# Tuning an antibody against a Bacillota adhesin domain

The target is an adhesin domain-containing protein from Bacillota, possibly just one domain of it.

Target sequence: MIDGNYNVILKTPMGAKKGELHLEATNDVLTGNITVGGKGTALENGTVSGDNFSFSGSLKSALGNITYDCSGTVEENALVATVKTKKGNFQLKGNRK

The binder is an antibody Fv, with a heavy and a light chain.

Starting design: VH: QVQLQQPGAELVMPGASVKLSCKASGYTFTDSLMHWVKQRPGEGLEWIGEIYVEDDIRNDNQKFKGKATLTVDKSSSTAYMQLSSLTSEDSAVYYCAREDVNSLRGDFMDYWGQGTSVTVSS VL: DIQMTQSPSSLSASLGGKVTITCKASQDINKFLAWYQHKPGKGPRLLIHYASRLQPGIPSRFSGSGSGRDYSFSISNLEPVDIATYYCLQYQLGATFGAGTKLELK

Predicted complex (target, then binder):
């Protein structure tokens, strides 16, 4: 079951940023939210298949919206994902709370 | 004034385990990741893995899965790496290195210990 | 896994000269690349991160550049203190060191 709350670390050009990820699966649809650096947003277009998940979204900044696609896996308590953006791909790692 | 203290040497028997320590001072230990790096004699540097101190989030080099186990003790500001089932291939210098989560420069492993020389006797 | 190909494996250069070391990644690492100096008996020293950002206290004769898969590192006006082994490190996905470049003076 992928559902839960995760403490996460996102590796960015501005350093490692801590955050939180909330996942709720209903059949093959994934919903929830992600907060990084104190900025949070709901997940969009979320899907789940077994231990694999994906979702997308955008983060607002002073320089405009930055869109991303995130995909990864959860094995028991560990989460591993890649966040793809126009500015590059960033590693997201986490553990269940 | 950041310091990472490591013991200078460990002599161990084949098949045993050893637990290497890295005591941190001069910064907020829980606002960091601790990395471990291996160097065999005459060879280059090899990354073993990392652990985020606050939440125990690990990212291990798959080559060392089952060999190295990373842990932390927040109360003593000490990171540990346990090496299991030691062989002569594990004879190396092992470094710890920190990554500061609060750095706005985005530094990676910026401060390093002096390394622990592990010798696995035959 | 991301592979790092560092060239050359060794260099001989004259005082006051310039050397260039290259690293090629097996995939795009988006400038998540660092350069380290390593002298025997000491921990490695971070010189450059994010391909080109010089660490505080590192002399400006050290420089780095690159993007995508291809990165380079240069030392100008070589001094005796620069005798060391130099490593690139990708940190886009986990971390992978290059094989290193041993720098010697002629």
């Amino acid at each position: 079951m992928i559902d839960g709350n995760y403490n996460v670390i996102l590796k960015t050009p501005m350093g490692a940023k801590k955050g939180e990820l909330h996942l709720e699966a209903t059949n093959d649809v994934l919903t929830g939210n992600i907060t990084v650096g104190g900025k949070g947003t709901a997940l969009e277009n979320g899907t789940v298949s077994g231990d694999n998940f994906s979702f997308s979204g955008s983060l607002k900044s002073a320089l405009g919206n930055i869109t991303y696609d995130c995909s990864g896996t959860v094995e028991e308590n560990a989460l591993v994902a890649t966040v793809k953006t126009k500015k590059g791909n960033f590693q997201l790692k986490g553990n269940r709370k | 004034q950041v310091q990472l203290q490591q013991p200078g040497a460990e002599l161990v028997m084949p098949g045993a385990s050893v637990k290497l320590s890295c005591k941190a001072s001069g910064y907020t230990f829980t606002d960091s990741l601790m990395h471990w790096v291996k160097q065999r004699p005459g060879e280059g540097l090899e990354w073993i893995g990392e652990i985020y101190v606050e939440d125990d989030i690990r990212n291990d080099n798959q080559k060392f899965k089952g060999k190295a186990t990373l842990t932390v003790d927040k109360s003593s500001s000490t990171a540990y790496m346990q090496l299991s089932s030691l062989t002569s291939e594990d004879s190396a210098v092992y470094y710890c290195a920190r990554e500061d989560v609060n750095s706005l420069r985005g530094d990676f492993m910026d401060y390093w210990g002096q390394g622990t020389s592990v010798t696995v006797s035959s | 896994d991301i592979q790092m190909t560092q060239s050359p494996s060794s260099l001989s250069a004259s005082l006051g000269g310039k050397v260039t070391i290259t690293c090629k990644a097996s995939q795009d690492i988006n400038k998540f690349l660092a350069w380290y100096q390593h002298k025997p008996g000491k921990g490695p020293r971070l010189l450059i991160h994010y391909a080109s950002r010089l660490q505080p206290g590192i002399p400006s004769r050290f420089s780095g550049s690159g993007s995508g898969r291809d990165y380079s590192f240069s030392i100008s006006n070589l001094e005796p203190v620069d005798i060391a082994t130099y490593y690139c490190l990708q940190y886009q996905l986990g971390a992978t060191f290059g094989a290193g470049t041993k720098l010697e003076l002629k």

The site spans two stretches of the target. One runs from Asn7 to Lys18, with two strands flanking a loop at Thr12 to Gly15. The other, mostly strand, runs from Lys87 to Asn95.

Numbering is sequential along each chain, rather than by an antibody scheme. Antibody residues are marked heavy or light, and unmarked ones are the target's. Every structure and effect here comes from computation, not measurement. Each variant is built on the baseline, the best design so far.

## Heavy aspartate 55 to glutamine and glycine 106 to tryptophan; light phenylalanine 32 to histidine and tyrosine 50 to tryptophan

Would this variant bind better or worse than the baseline? Far worse, the prediction says, with no reliable pose. In the baseline, light Phe32 and Tyr50 rest against Pro13, and heavy Gly106 grazes the same loop. Two tryptophans may crowd it, though no single mutation can be blamed.

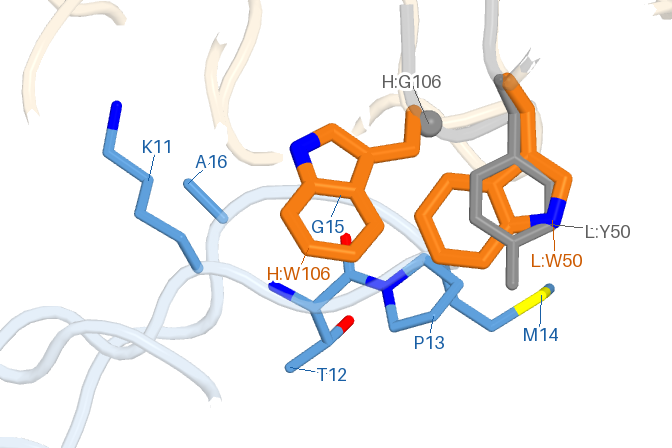
Heavy glycine 106 and light tyrosine 50 to tryptophan, overlaid on the earlier pose near Lys11 to Ala16, with old side chains gray, new ones orange and the target blue. Dashes in these pictures mark polar contacts in a single prediction; the text goes by what most predictions agree on, which may be fewer bonds.

## Heavy glutamate 50 to glycine, isoleucine 57 to valine and serine 103 to valine; light asparagine 30 to aspartate

What do these do to the interaction? They loosen it greatly in the model, leaving the placement uncertain. Glycine cannot make heavy Glu50's salt bridge to Lys11. Valine also trims heavy Ile57, which lies across Asn7, Val8 and Lys93 to Asn95. Either change could matter.

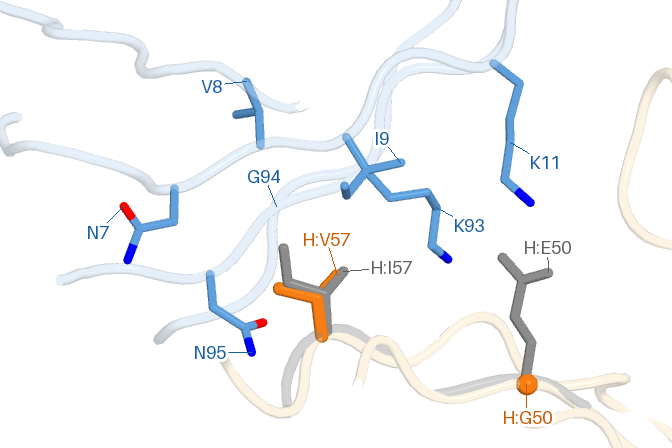
Heavy isoleucine 57 to valine and glutamate 50 to glycine, overlaid on the earlier pose near Val8, Lys11 and Lys93.

## Heavy glutamate 50 to histidine, aspartate 56 to glycine and valine 101 to isoleucine; light phenylalanine 32 to histidine

Are these worth keeping? No, predicted binding falls sharply, and no dependable pose emerges. Plausibly, histidine replaces neither the negative charge facing Lys11 nor the nonpolar ring that light Phe32 sets against Thr12, Pro13 and Phe90.

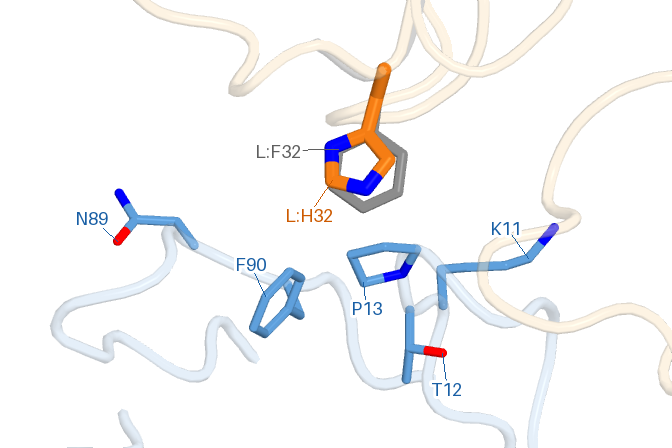
Light phenylalanine 32 to histidine, overlaid on the earlier pose near Thr12, Pro13 and Phe90.

## Light phenylalanine 32 to tryptophan

Would this bind better or worse? The forecast is far worse, with no trustworthy docking. Since the mutation comes alone, it suggests that the space beside Thr12, Pro13 and Phe90 cannot accommodate tryptophan's double ring.

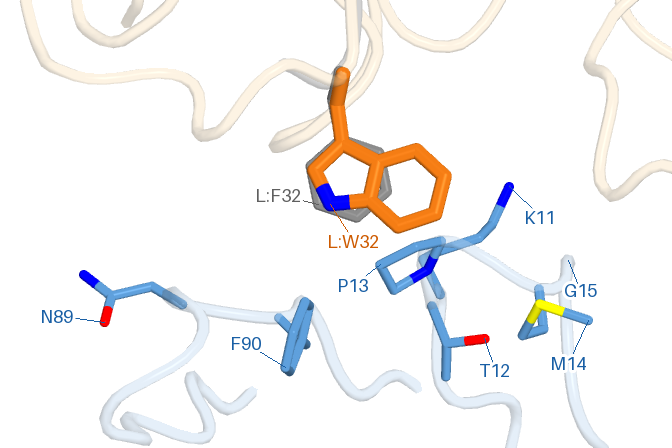
Light phenylalanine 32 to tryptophan, overlaid on the earlier pose near Pro13 and Phe90.

## Heavy aspartate 55 to asparagine

What happens to the interaction? It is predicted to tighten, and this becomes the baseline. Both residues sit against Asn7 and make a backbone hydrogen bond with Asn95, so contacts don't explain the gain. Removing a charge next to heavy Glu54 and Asp56 may help.

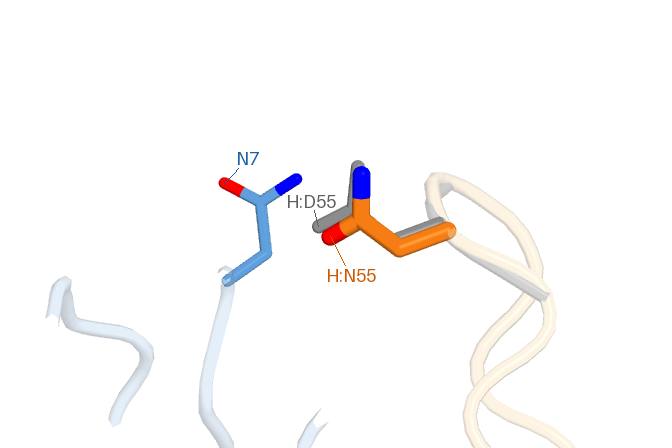
Heavy aspartate 55 to asparagine, beside Asn7.

## Heavy asparagine 102 to aspartate and glycine 106 to serine; light phenylalanine 32 to methionine and arginine 53 to threonine

Should these stay? Yes, modelled binding improves greatly, and all four enter the baseline.

Heavy Asp102 keeps the backbone pairing with Ala16, and now also leans on Lys18 and hydrogen-bonds to its backbone. An acid may suit that lysine-rich strand. Heavy Ser106 fits against Met14 and bonds to its backbone, where glycine hardly reached. Flexible light Met32 retains the phenylalanine's partners, while light Thr53 gives up only glancing contacts. The new heavy-chain bonds could explain the gain, but no mutation is isolated.

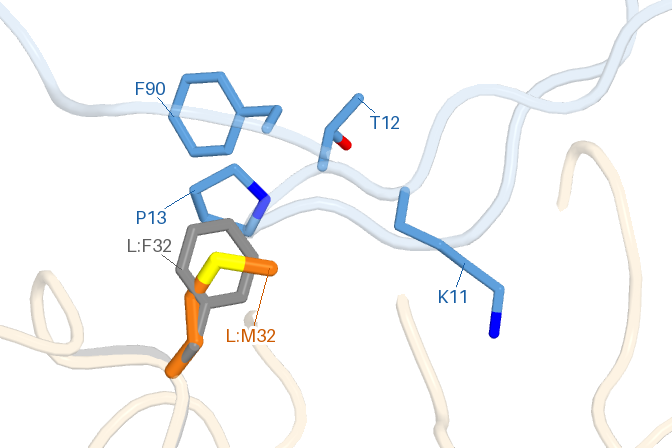
Light phenylalanine 32 to methionine, beside Thr12, Pro13 and Phe90.

## Heavy isoleucine 57 to threonine, arginine 58 to asparagine and valine 101 to alanine; light leucine 93 to tyrosine

Is this stronger or weaker than the baseline? Far weaker by prediction, without a convincing pose. Two hydrophobic side chains shrink together: heavy Ile57, which spans two strands, and heavy Val101, which now covers Ile9, Ala16 and Lys18. Lost packing is a likely cause.

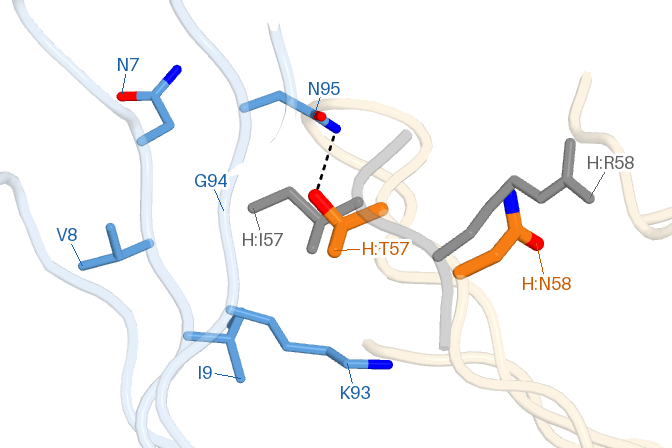
Heavy isoleucine 57 to threonine and arginine 58 to asparagine, near Val8 and Lys93 to Asn95.

## Light glycine 94 to asparagine

What does this do to the interaction? Nothing notable in the model, so the baseline stands. Asparagine adds hydrogen bonds with Gln91, which glycine only skims. Such bonds may merely replace ones made with water.

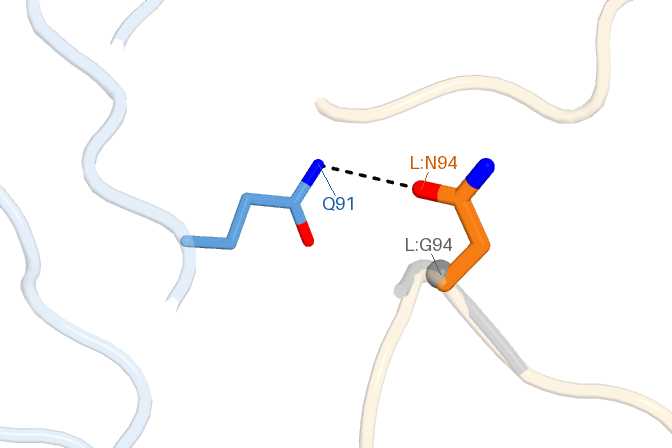
Light glycine 94 to asparagine, beside Gln91.

## Heavy aspartate 102 to asparagine and serine 106 to threonine; light asparagine 30 to arginine and methionine 32 to tryptophan

Are these worth adopting? No, expected binding drops steeply, and the pose is unresolved. Light Trp32 has already fared badly alone, making it a suspect. Reverting heavy Asp102 may also weaken the hold on Lys18, and light Arg30 brings positive charge near Lys87.

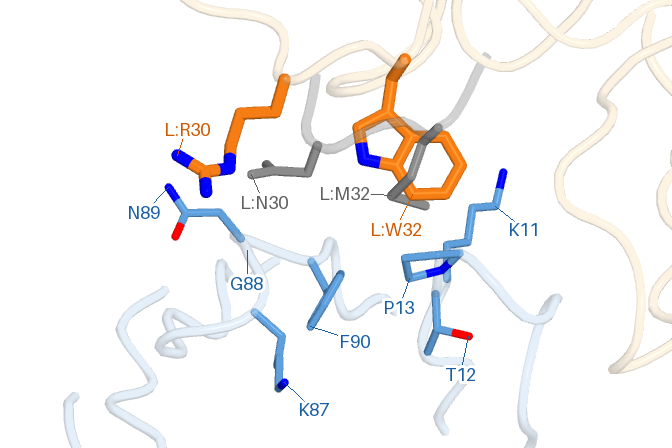
Light methionine 32 to tryptophan and asparagine 30 to arginine, near Pro13 and Lys87 to Phe90.

## Light asparagine 30 to phenylalanine

Would this bind better or worse? Neither; the prediction is about the same, and the baseline stays. The ring settles onto Gly88 and Asn89, which asparagine only brushes. Heavy Val101 gains Lys17, but heavy Ser106 loses its packing against Met14, so the changes may cancel.

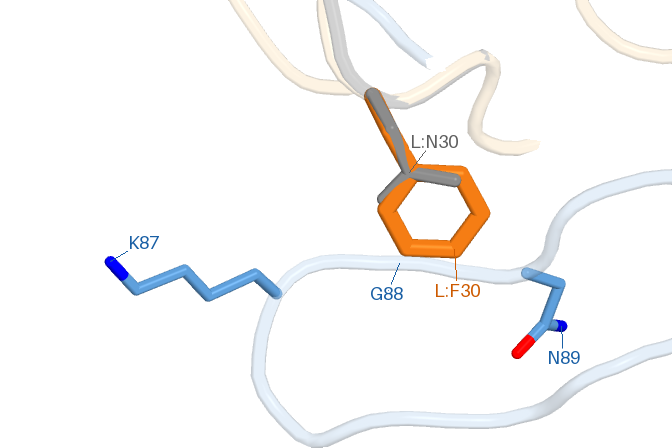
Light asparagine 30 to phenylalanine, beside Lys87 to Asn89.

## Heavy valine 101 to isoleucine

How does the interaction respond? It loosens in the model. Valine touches Ile9, Ala16 and Lys18, but isoleucine keeps only Ala16, and heavy Asp102 stops resting on Lys18. One extra carbon seems enough to disturb a snug fit.

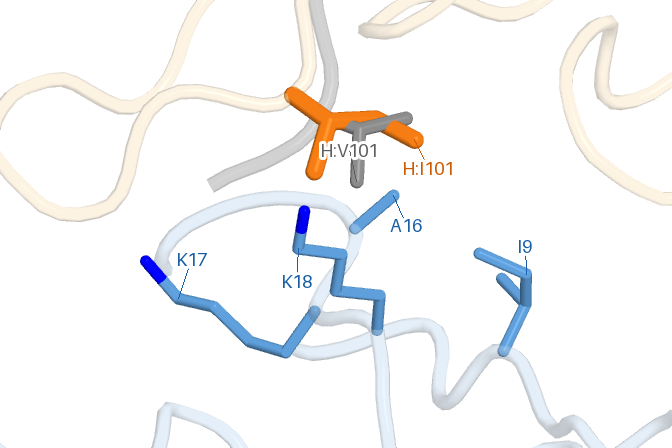
Heavy valine 101 to isoleucine, among Ile9 and Ala16 to Lys18.

## Heavy glutamate 50 to methionine and serine 106 to aspartate; light tyrosine 50 to phenylalanine and glycine 94 to arginine

Is this set worth keeping? No, computed binding declines. Heavy Met50 loses the Lys11 salt bridge, heavy Asp106 loses the Met14 backbone bond, and heavy Asn59 no longer bonds to Lys93. Light Phe50 still covers Pro13 and light Arg94 scarcely reaches Gln91, so the polar losses are the likelier explanation.

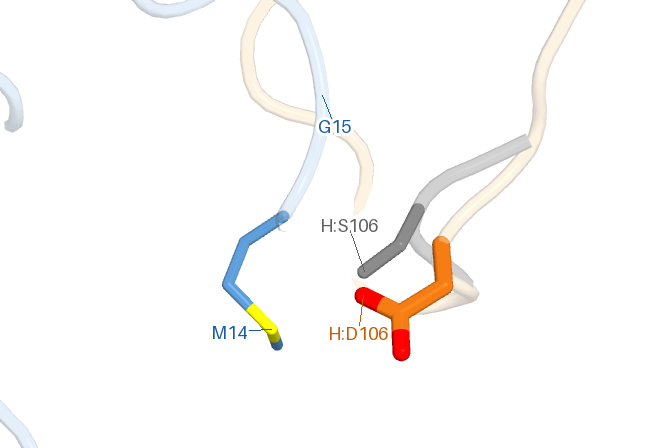
Heavy serine 106 to aspartate, beside Met14 and Gly15.

## Heavy tyrosine 52 to leucine and isoleucine 57 to leucine; light asparagine 30 to phenylalanine and leucine 93 to glycine

Would this bind better or worse? Worse, according to the prediction. Heavy Leu52 keeps Ile9, but heavy Leu57 trades Asn7 and Lys93 for Ile9. Heavy Asn55 loses its bond with Asn95, and heavy Val101 leaves Ile9. New salt bridges from heavy Asp31 and Glu54 to Lys18 apparently cannot offset the shifted packing.

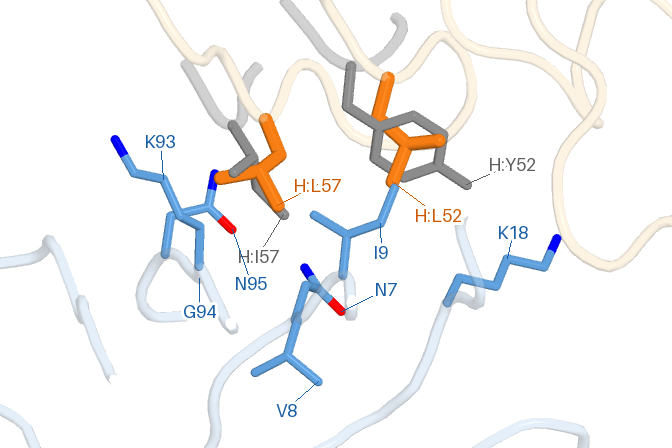
Heavy isoleucine 57 and tyrosine 52 to leucine, near Asn7 to Ile9 and Lys93 to Asn95.

## Heavy serine 103 to tryptophan

What does this do to the interaction? It is expected to loosen. Serine only grazes Met14 and Lys17, whereas tryptophan lies against Lys17, Val36 and Gly37 and bonds to the Lys18 backbone. However, heavy Asp102 loses its hydrogen bonds to Ala16 and Lys18, and heavy Glu99 loses its Lys11 salt bridge. The ring seems to win surface by displacing more useful contacts.

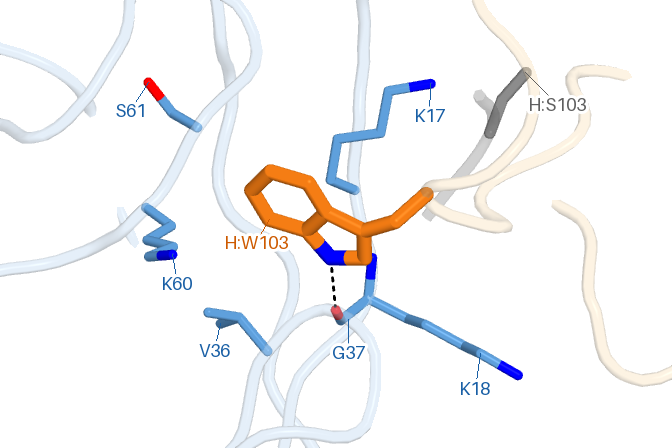
Heavy serine 103 to tryptophan, with the old binder overlaid on the new pose near Lys17, Val36 and Gly37.

## Heavy phenylalanine 108 to leucine; light asparagine 30 to phenylalanine, lysine 31 to glycine and glycine 94 to asparagine

Are these worth keeping? Yes, predicted binding improves, and all four join the baseline. Light Phe30 covers Gly88 and Asn89 and light Asn94 bonds with Gln91, though neither helped alone. Heavy Leu108 is barely in contact, and light Gly31, like the lysine, has no steady partner.

Elsewhere, heavy Leu33 and Glu99 engage Ala16, and heavy Arg58 gains a backbone hydrogen bond with Lys93. The combination may let the loops settle more closely.

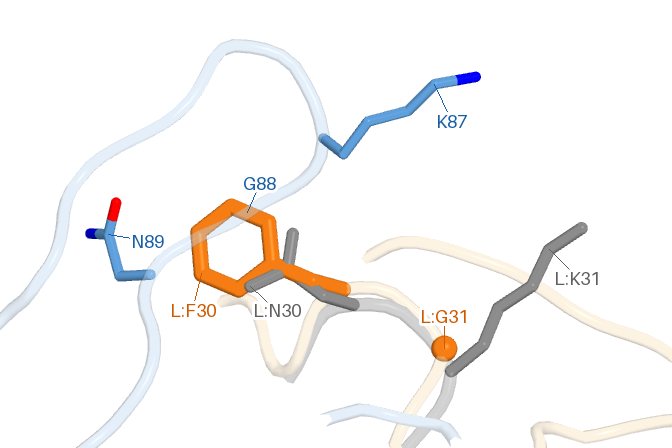
Light asparagine 30 to phenylalanine and lysine 31 to glycine, near Lys87 to Asn89.

## Heavy arginine 58 to serine, asparagine 59 to aspartate and aspartate 100 to serine; light tyrosine 91 to phenylalanine

Does this bind better or worse? The model says worse. Heavy Asp59 and Glu50 form salt bridges with Lys93, but heavy Ser58 loses its bond there, and heavy Leu33 and Glu99 release Ala16. Lacking tyrosine's hydroxyl, light Phe91 no longer bonds to the Pro13 backbone. Again, added charge pairs seem not to cover the losses.

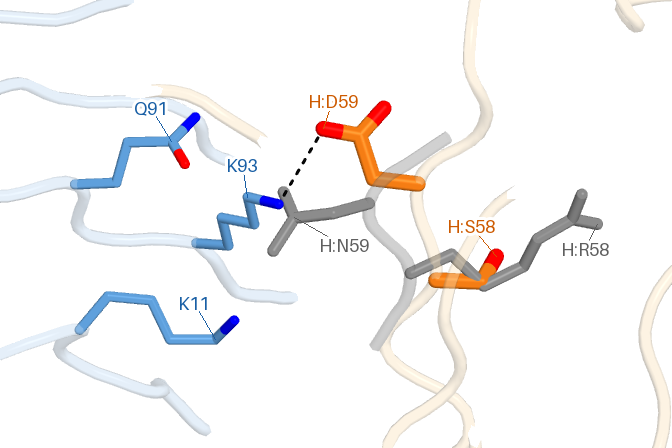
Heavy asparagine 59 to aspartate and arginine 58 to serine, near Gln91 and Lys93.

## Heavy aspartate 56 to threonine, asparagine 59 to tyrosine and glutamate 99 to leucine; light tyrosine 91 to leucine

What happens to the interaction? It loosens drastically in the prediction, with no credible pose. The original residues hydrogen-bond with Asn95, Lys93, Ala16 and Pro13, respectively. Leucine side chains cannot make such bonds, which may account for part of the drop.

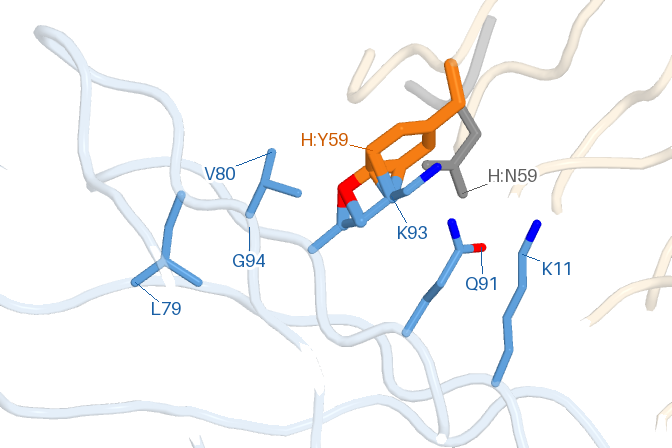
Heavy asparagine 59 to tyrosine, near Gln91, Lys93 and Gly94.

## The resulting design

The best design carries heavy Asn55, Asp102, Ser106 and Leu108, with light Phe30, Gly31, Met32, Thr53 and Asn94. Its predicted binding is far better than the starting design's, and its interface is modelled with confidence.

Final design: VH: QVQLQQPGAELVMPGASVKLSCKASGYTFTDSLMHWVKQRPGEGLEWIGEIYVENDIRNDNQKFKGKATLTVDKSSSTAYMQLSSLTSEDSAVYYCAREDVDSLRSDLMDYWGQGTSVTVSS VL: DIQMTQSPSSLSASLGGKVTITCKASQDIFGMLAWYQHKPGKGPRLLIHYASTLQPGIPSRFSGSGSGRDYSFSISNLEPVDIATYYCLQYQLNATFGAGTKLELK

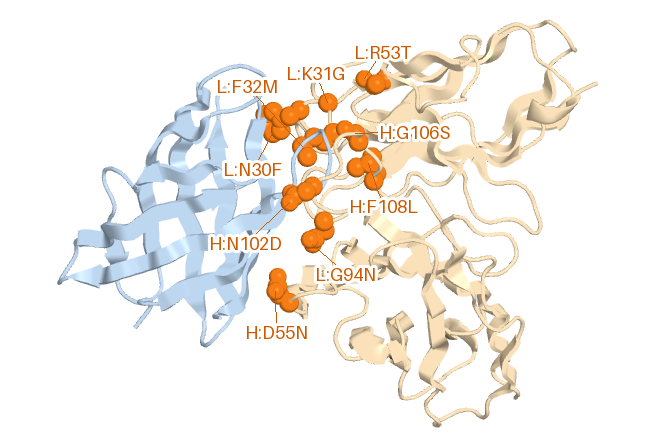
The final complex, with the target pale blue, the binder pale orange and changed side chains as orange spheres.

## What this target wants

The predictions favor closely fitted hydrophobic side chains: heavy Ile57 across Asn7, Val8 and Lys93 to Asn95, heavy Val101 over Ile9 and Ala16 to Lys18, and light Met32 against Thr12, Pro13 and Phe90. Aromatic rings sit on Ile9 (heavy Tyr52) and Pro13 (light Tyr50 and Tyr91).

They also favor polar partners: acidic heavy Glu50 for Lys11, heavy Asp102 and Glu99 along the backbone from Ala16 to Lys18, neutral heavy Asn55 by Asn7 and Asn95, and small heavy Ser106 at Met14. Apart from heavy Asn55 and Val101, these preferences rest on contacts and grouped mutations.

The clearest things to avoid are tryptophan at light 32 or heavy 103 and isoleucine at heavy 101. More broadly, the predictions discourage trading established packing and backbone hydrogen bonds for extra bulk or salt bridges.